An arginine flanked by two phenylalanines, all on one helix, gives this site its character: a positive charge set into a greasy, aromatic surface. The target is a putative membrane protein from Acetobacteraceae, and the binder is a minibinder of 94 residues. A structure prediction model produced every structure and binding outcome described here; none was measured.

Target sequence: MIDRRALGVILAGAGLAGCTATAQPPGMVPPVPQGSIGAAPSRLRLQAIQGGAFLMQTAQLGATKAQRADLRRFAPFEVSEQQGLVQAFGLLGEAVPPPPPPAEKAAMLQQLQAASGMQFDQLFVAAQVQGHQEALTTYLAMAEDSAAPAADRAIALLAVDRIREHLTYLQASTQGRRLRR

Starting binder sequence: MSASEAEFASRDRMLEDSQVRQAYLRSMLQRIKEKSETLTPEEAEEFRRELTAEAIDVYRKFSALGISPDIIREAMKLFFEAFFGPRARRRRRR

The predicted pose of the binder on its target:
Amino acid sequence: MIDRRALGVILAGAGLAGCTATAQPPGMVPPVPQGSIGAAPSRLRLQAIQGGAFLMQTAQLGATKAQRADLRRFAPFEVSEQQGLVQAFGLLGEAVPPPPPPAEKAAMLQQLQAASGMQFDQLFVAAQVQGHQEALTTYLAMAEDSAAPAADRAIALLAVDRIREHLTYLQASTQGRRLRR
Amino acid sequence: MSASEAEFASRDRMLEDSQVRQAYLRSMLQRIKEKSETLTPEEAEEFRRELTAEAIDVYRKFSALGISPDIIREAMKLFFEAFFGPRARRRRRR
Repeated sequence: MIDRRALGVILAGAGLAGCTATAQPPGMVPPVPQGSIGAAPSRLRLQAIQGGAFLMQTAQLGATKAQRADLRRFAPFEVSEQQGLVQAFGLLGEAVPPPPPPAEKAAMLQQLQAASGMQFDQLFVAAQVQGHQEALTTYLAMAEDSAAPAADRAIALLAVDRIREHLTYLQASTQGRRLRR
Repeated sequence: MSASEAEFASRDRMLEDSQVRQAYLRSMLQRIKEKSETLTPEEAEEFRRELTAEAIDVYRKFSALGISPDIIREAMKLFFEAFFGPRARRRRRR
């Protein structure tokens, strides 16, 4: 049971980045503003959604196929986290499907579907590490982009620390290193 | 507890914290969005102060999650502006 006071509330405040139709003098036809909340998602949001779909799809395979206990434990949490990020972005406007995966990512998914045992686990860790490194780059850029929609920046600020902790989890599972925060 | 067992317990706690974070994020956004559809400007300011007090309490309980208070406060400011800022209010006028 989760205590509603313990979960608390994160108060976020920032203006929408250029996303409403601006009032213009009569006789002027402005370009349509980009990046408005409830409008087409930004380039960085699309990158995050695309990378998240890859991470979720590989984690779904890991939940059933991973042999290592720590990877089988990790995979369902990653699925749940990626679903949560999609839901968070969906609250900002119309949900959009993830862009198609790049050929490299599609090939990695095929390799994971064909693999088993130790080979699956090795490919799974490689795919998850690469996907999290790319997600970290995308979310850092999003958090630092003053032109990005305010809610996107807030989601990115909160996602970066957890992505770093997931990377620590995945890399420690191969090294036996003590985890520190 | 051995060093190996302590490391395993710490890693497992990270996973549970991640799940709590996602449920929290979803619940927070939903709550803010729903309030943005019903509150007057004066009510929204009181809601912001209430959220600030709750965020401090949550920080005490989740400090092991590694989320700095500056990041939590900045994210809270950004969410409030997204749903209650002047541009957000203009879009809700229908």

That arginine is R73, and its neighbours are F74 and F77. Around them the target offers acidic residues (D70, E81, D161, E165) and nonpolar ones (L91, A154, L157, L158). In the starting model, the binder's helix 1 runs along the arginine and the phenylalanines, with D12 and E16 both salt-bridged to R73, while helix 3 lays nonpolar side chains against A150, A154 and L158. Every substitution below is in the binder. Each variant is compared with the baseline, the best design so far, and replaces it only if predicted to bind better.

The first variant carries K61→I, in helix 2. Binding-wise, it is predicted to be impaired. K61 only grazes the target's D3 and A6; I61 instead rests against the target's L7, and the whole pose moves. Losing a positive charge near D3 may contribute, but the contacts don't settle it. The baseline stays as it is.

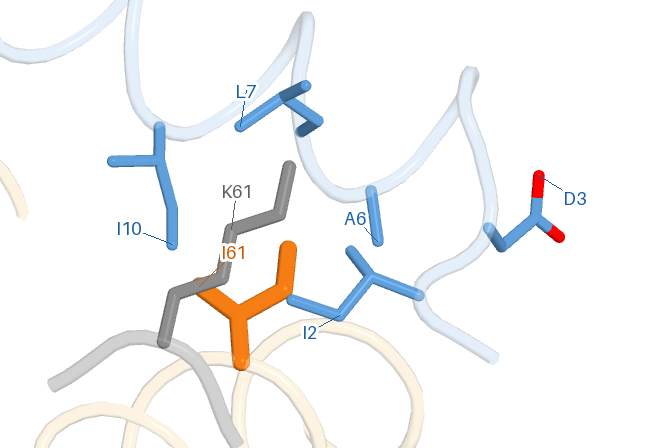
K61→I in close-up, with the old side chain gray, the new one orange and the target's I2, D3, A6, L7 and I10 blue. Dashes in these pictures mark polar contacts in a single prediction; the text follows the consensus of the predictions, so the two can differ.

The next variant is L15→V, in the middle of helix 1. The likely effect is that binding gets much weaker. L15 nestles among the target's R73, F74, F77 and Y169. With V15 the model finds no placement it can trust, so no new contacts can be read. Valine is shorter, and probably fills this aromatic pocket less well. L15 is kept.

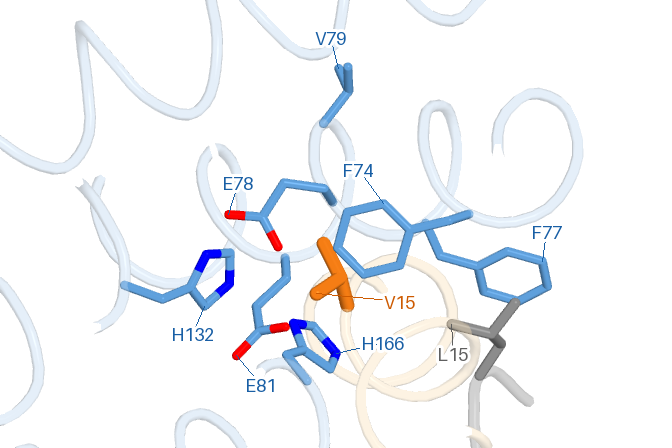
L15→V laid onto the earlier design's pose, near the target's F74, F77, E78, V79, E81, H132 and H166.

Another variant combines R31→L, R48→L and R87→I, in helices 1, 2 and 4. Annotation: probably a much worse binder. None of the three arginines holds a steady contact with the target, and the variant has no reliable pose. The contacts therefore don't explain the drop, and nothing separates the three substitutions. The arginines stay.

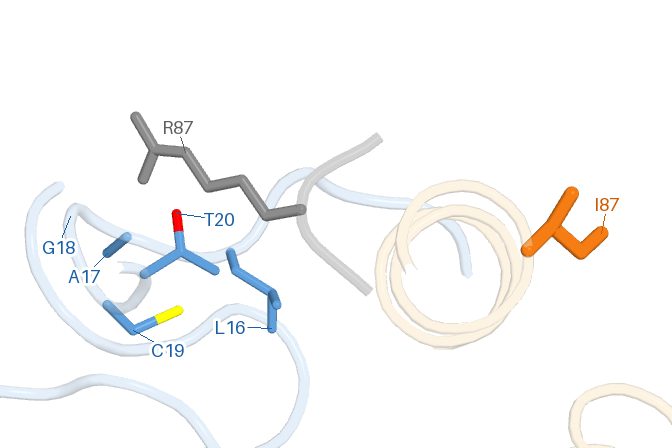
R87→I laid onto the earlier design's pose, near the target's L16, A17, G18, C19 and T20.

Next come Q22→I in helix 1, Y59→F in helix 2 and E74→K in helix 3, made together. Entry for this binder against the target: a predicted improvement on the running best. Q22 touches only the target's E81, whereas I22 also reaches G84, L85 and R162, a gain that plausibly comes from its nonpolar surface. Position 59 has no steady contact before or after. K74 still lies against the target's L157, though now near the like-charged R153. The pose shifts, and Q19 gains a backbone hydrogen bond to E81. The credit can't be divided, but all three substitutions enter the baseline.

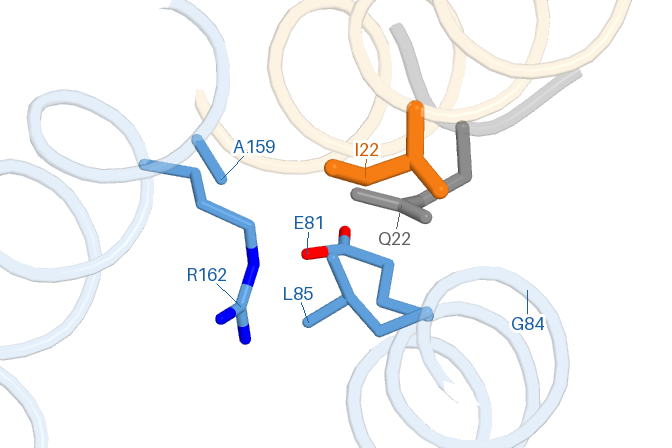
Q22→I in close-up, with the target's E81, G84, L85, A159 and R162.

On this new baseline, one variant joins R11→I, I22→L and L78→A. The combination is predicted to reduce affinity for the target sharply. R11 has a salt bridge to the target's D70 and contacts Y169; I22 has the neighbours just described; L78, in helix 3, sits against A150, R153 and A154. The variant yields no dependable pose. Losing the charge at 11 and the bulk at 78 could both hurt, but the test doesn't isolate either. The baseline is unchanged.

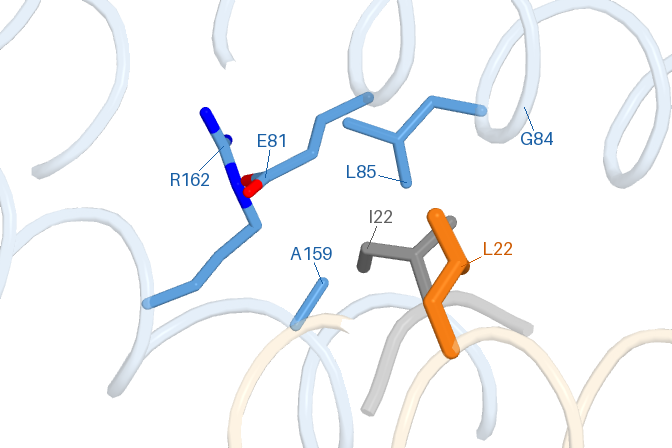
I22→L laid onto the earlier design's pose, near the target's E81, G84, L85, A159 and R162.

D12→A removes one of the two acids facing R73. With it, the binder's predicted hold on the target loosens badly. D12 makes a salt bridge to R73; for A12 the model gives no pose worth reading. The small alanine probably offers R73 nothing in exchange for the lost partner. D12 remains.

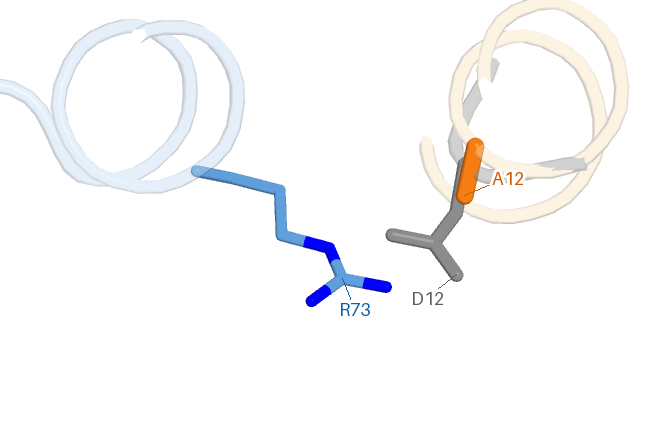
D12→A laid onto the earlier design's pose, near the target's R73.

A further variant groups R11→K and Q19→K, both in helix 1, with F79→H in helix 3. Binding-wise, it is predicted to be severely impaired. Q19 lies on the target's F77 and hydrogen-bonds to S80 and E81, and F79 fills a nonpolar patch of A151, A154, I155 and L158. The new pose is too uncertain to show what replaces them. Histidine is more polar than phenylalanine and may suit that patch poorly, but the three effects are entangled. All three are dropped.

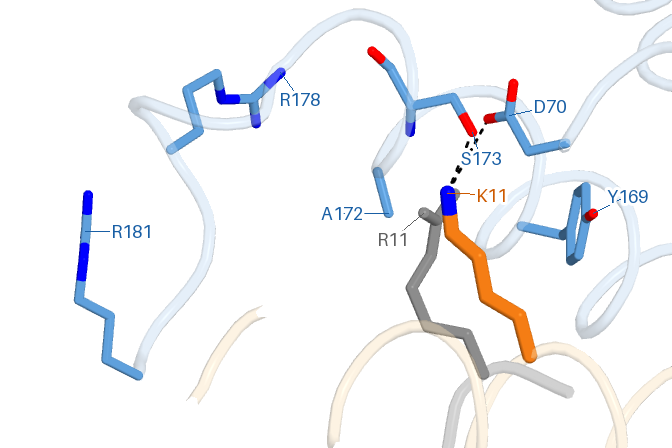
R11→K in close-up, with the target's D70, Y169, A172, S173, R178 and R181.

Then R26→K and Q30→Y in helix 1 are combined with F83→M in helix 3. The likely effect is that binding gets much weaker. K26 keeps the hydrogen bond to the target's Q87, and Y30 adds contacts with G15, L16 and C19 to the existing one with L91. M83, however, gives up I37 and L92 and merely skims P33 and Q34. As the pose shifts, K74, A75 and F79 each lose a contact too. The weaker grip of helix 3 may outweigh the gains, though no single substitution can be blamed. The baseline keeps R26, Q30 and F83.

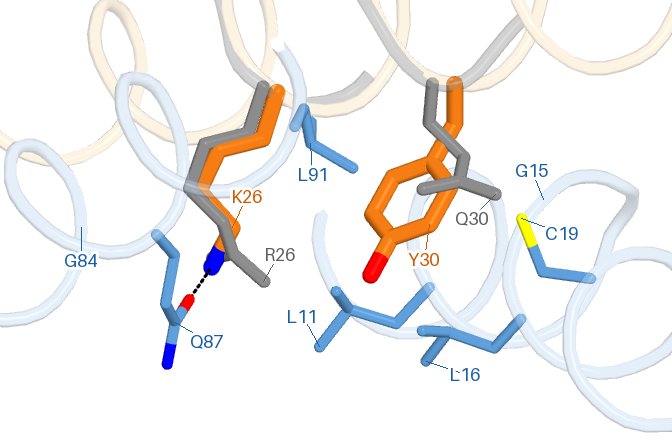
R26→K and Q30→Y, with the old binder laid onto the new pose, near the target's L11, G15, L16, C19, G84, Q87 and L91.

Q19→L is tested alone. Annotation: probably a worse binder. L19 still touches the target's F77, adds contact with S80 and E81, and keeps its backbone hydrogen bond to E81. What disappears is the hydrogen bond to S80, which a leucine side chain cannot make; that loss may explain the result, although the pose also moves. Q19 stays.

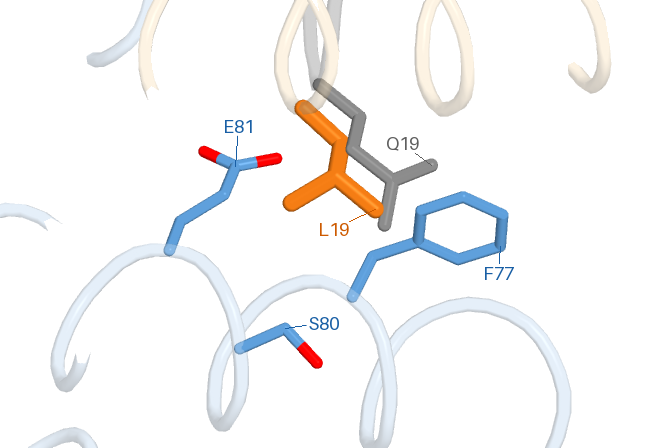
Q19→L in close-up, with the target's F77, S80 and E81.

L78→Q puts a polar side chain at the helix 3 position that meets A150, R153 and A154. Entry for this binder against the target: a large predicted regression from the running best. No trustworthy pose emerges. Glutamine is similar in size to leucine, so polarity is the likelier problem in this mostly nonpolar spot. L78 is retained.

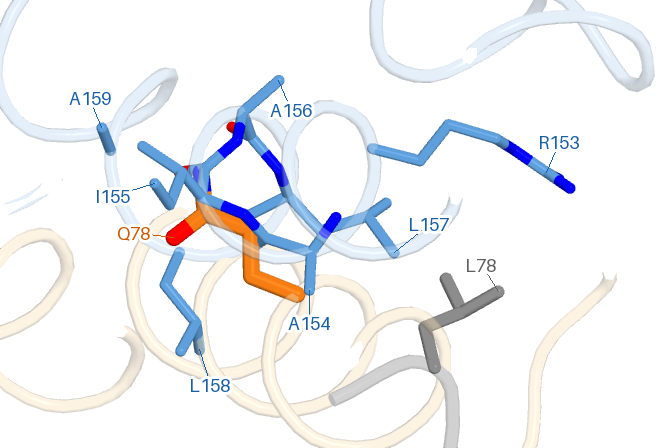
L78→Q laid onto the earlier design's pose, near the target's R153, A154, I155, A156, L157, L158 and A159.

L78→V keeps the same position nonpolar but makes the side chain smaller. This substitution, too, is predicted to reduce affinity for the target greatly. Again the model cannot place the variant with confidence. The missing bulk is a reasonable suspect, which would mean that nonpolar character alone is not enough here. The baseline keeps its leucine.

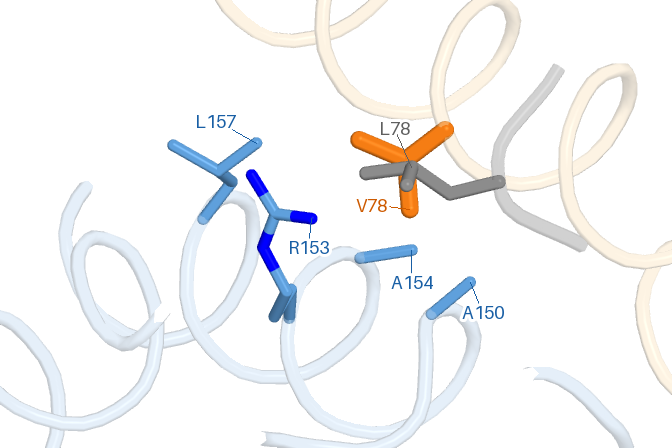
L78→V in close-up, with the target's A150, R153, A154 and L157.

K33→E reverses a charge near the end of helix 1. With E33, the binder's predicted hold on the target loosens greatly. K33 rests on the target's L91, and the variant's pose is unreliable. That one contact doesn't explain so large a loss, so the cause stays open. K33 is kept.

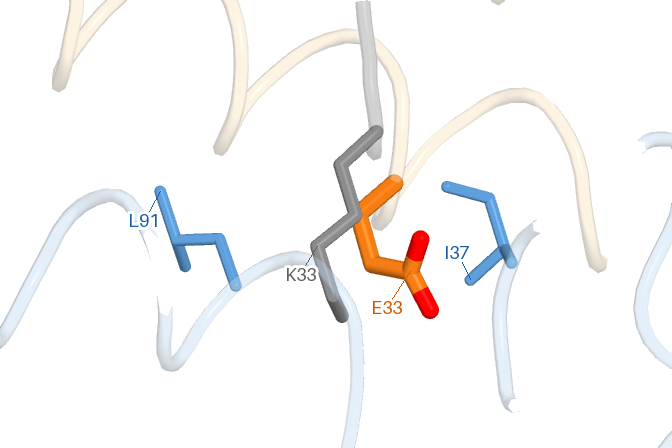
K33→E laid onto the earlier design's pose, near the target's I37 and L91.

E16→A removes the other acid facing R73. Binding-wise, the variant is predicted to be severely impaired. E16 pairs with R73 and also lies against F77; A16 does little more than brush F77. The pose shifts, and helix 3 loses contacts with the target's L157 from I71 and K74. Alanine lacks both the charge and the reach of glutamate, which probably matters here. E16 stays.

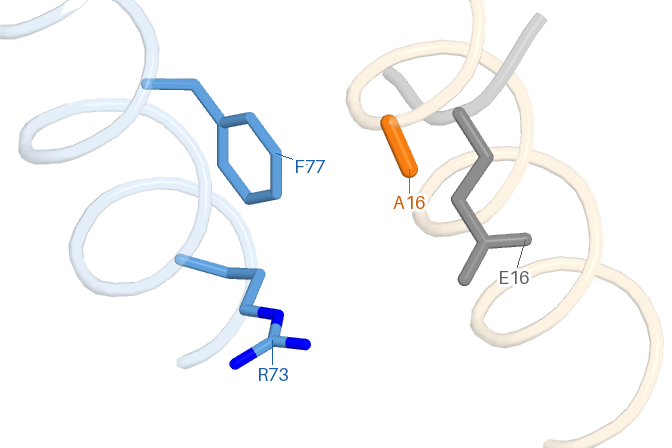
E16→A in close-up, with the target's R73 and F77.

R21→Y trades a charge for an aromatic ring in helix 1. The likely effect is that binding gets weaker. R21 forms a salt bridge with the target's E165. Y21 hydrogen-bonds to E81 and lies on L158 and R162, but the pose shifts and Q19 loses its backbone hydrogen bond to E81. The new contacts seemingly don't make up for the lost charge pair. The baseline keeps R21.

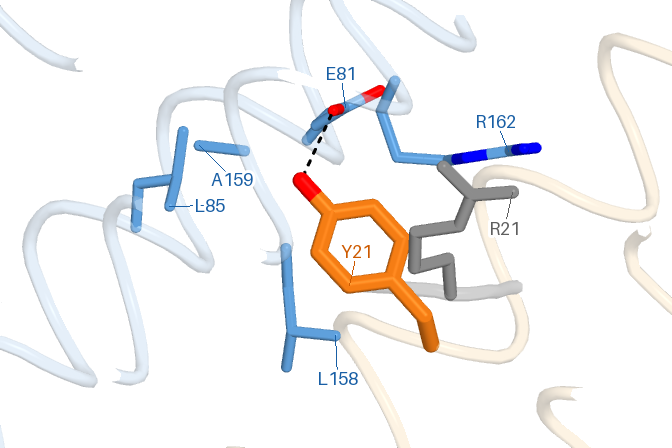
R21→Y, with the old binder laid onto the new pose, near the target's E81, L85, L158, A159 and R162.

A64→V lies in the loop between helices 2 and 3. Annotation: probably a better binder. A64 has no steady contact, whereas V64 makes a backbone hydrogen bond to the target's E165. The pose shifts, bringing F59 onto L158 and L65 onto R164, with a second backbone hydrogen bond from L65 to E165. The bulkier valine may favor this closer loop position. V64 joins the baseline.

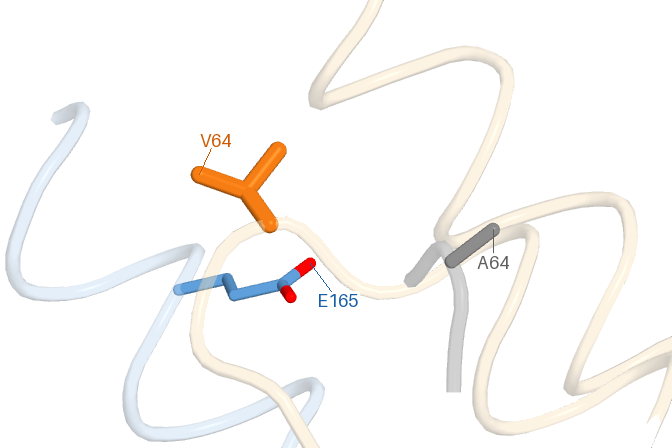
A64→V, with the old binder laid onto the new pose, near the target's E165.

I71→V trims a side chain in helix 3. Entry for this binder against the target: no real change predicted from the running best. Both residues sit on the target's L157, and both are nonpolar, which probably explains the tolerance. F79 loses its contact with L158, at no evident cost. I71 is kept.

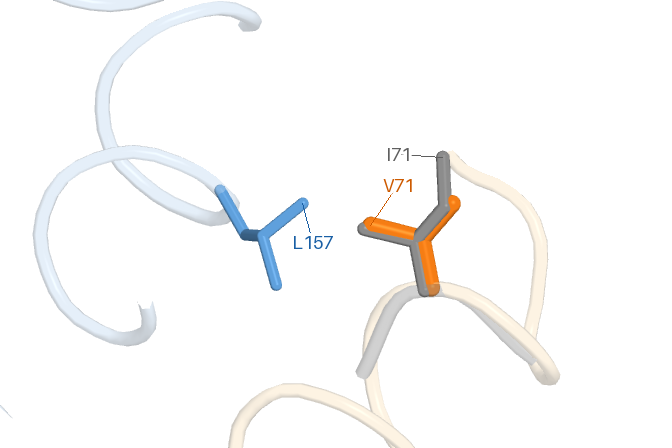
I71→V in close-up, with the target's L157.

D12→L returns to the acid beside R73. The substitution is predicted to be roughly neutral for affinity. L12 gives up the salt bridge but lies against both R73 and F77, and E16 loses its own salt bridge to R73. Nonpolar contact may offset the lost charge pairing, something the small A12 could hardly provide. The baseline still carries D12.

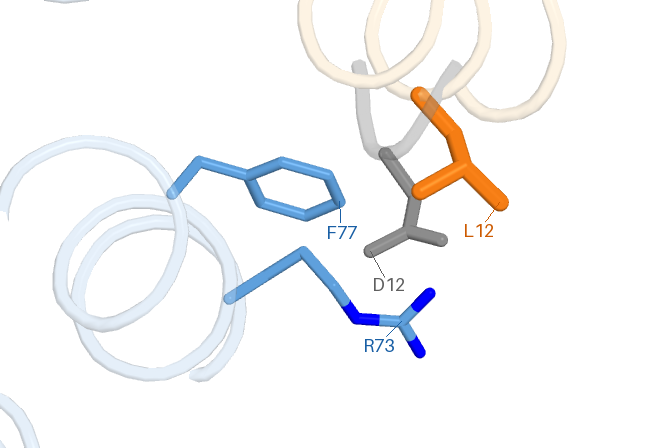
D12→L in close-up, with the target's R73 and F77.

One more variant combines F8→D in helix 1, I72→V in helix 3 and R87→K in helix 4. With these, the binder's predicted hold on the target is about unchanged. Positions 8 and 87 have no steady contact before or after, and residue 72 only grazes L158 either way. Substitutions so far from the target's surface plausibly matter little. None is adopted.

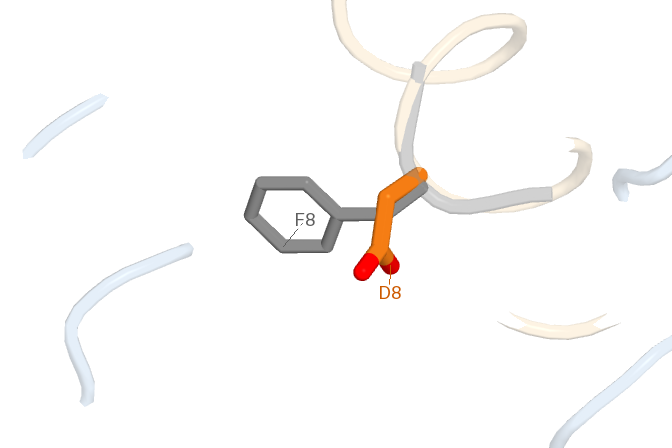
F8→D in close-up, where no target residue is close enough to be drawn.

The best design overall is therefore the A64→V variant, which carries Q22→I, Y59→F, E74→K and A64→V and is predicted to bind far better than the starting design.

Final binder sequence: MSASEAEFASRDRMLEDSQVRIAYLRSMLQRIKEKSETLTPEEAEEFRRELTAEAIDVFRKFSVLGISPDIIRKAMKLFFEAFFGPRARRRRRR

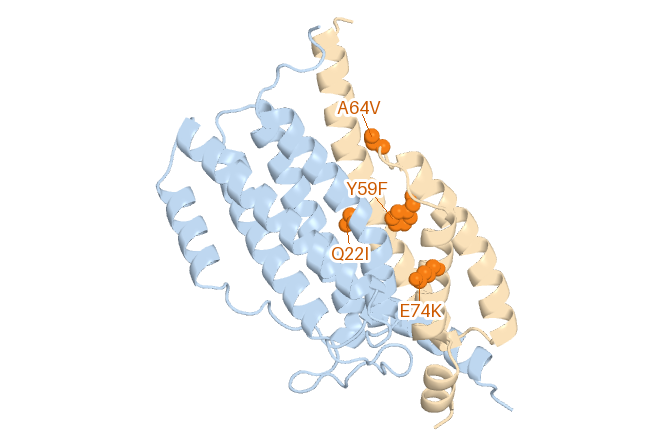
The whole final complex, with the target pale blue, the binder pale orange and the side chains that differ from the start shown as orange spheres.

For this target, the predictions favor a helix 1 that matches both the charge and the grease around R73. Position 15 wants leucine, since even valine is predicted to fail. Position 16 wants glutamate rather than alanine. Position 12 accepts aspartate or leucine but not alanine, so it seems to need either a charge partner or nonpolar bulk. Glutamine suits position 19, where it reaches S80, and arginine suits position 21, opposite E165. Isoleucine at 22 looks favorable, but it was tested only alongside other changes. Arginine at 11, paired with D70, is a sensible choice on the same uncertain footing.

On helix 3, position 78 calls for leucine: alanine, tested in company, and glutamine and valine, tested alone, all accompany large predicted losses. Position 71 tolerates isoleucine or valine. Phenylalanine at 79 and 83 fits its nonpolar surroundings, though neither was tested alone. In the loop, valine at 64 is favored, along with the backbone hydrogen bonds to E165.

What the predictions advise against is shrinking the side chains that fill the nonpolar pockets, putting polar groups into them, or removing the acid at 16. They also caution against assuming that a residue with little contact is free to change: K33→E and the triple arginine replacement are both predicted to be costly, for reasons the contacts don't reveal.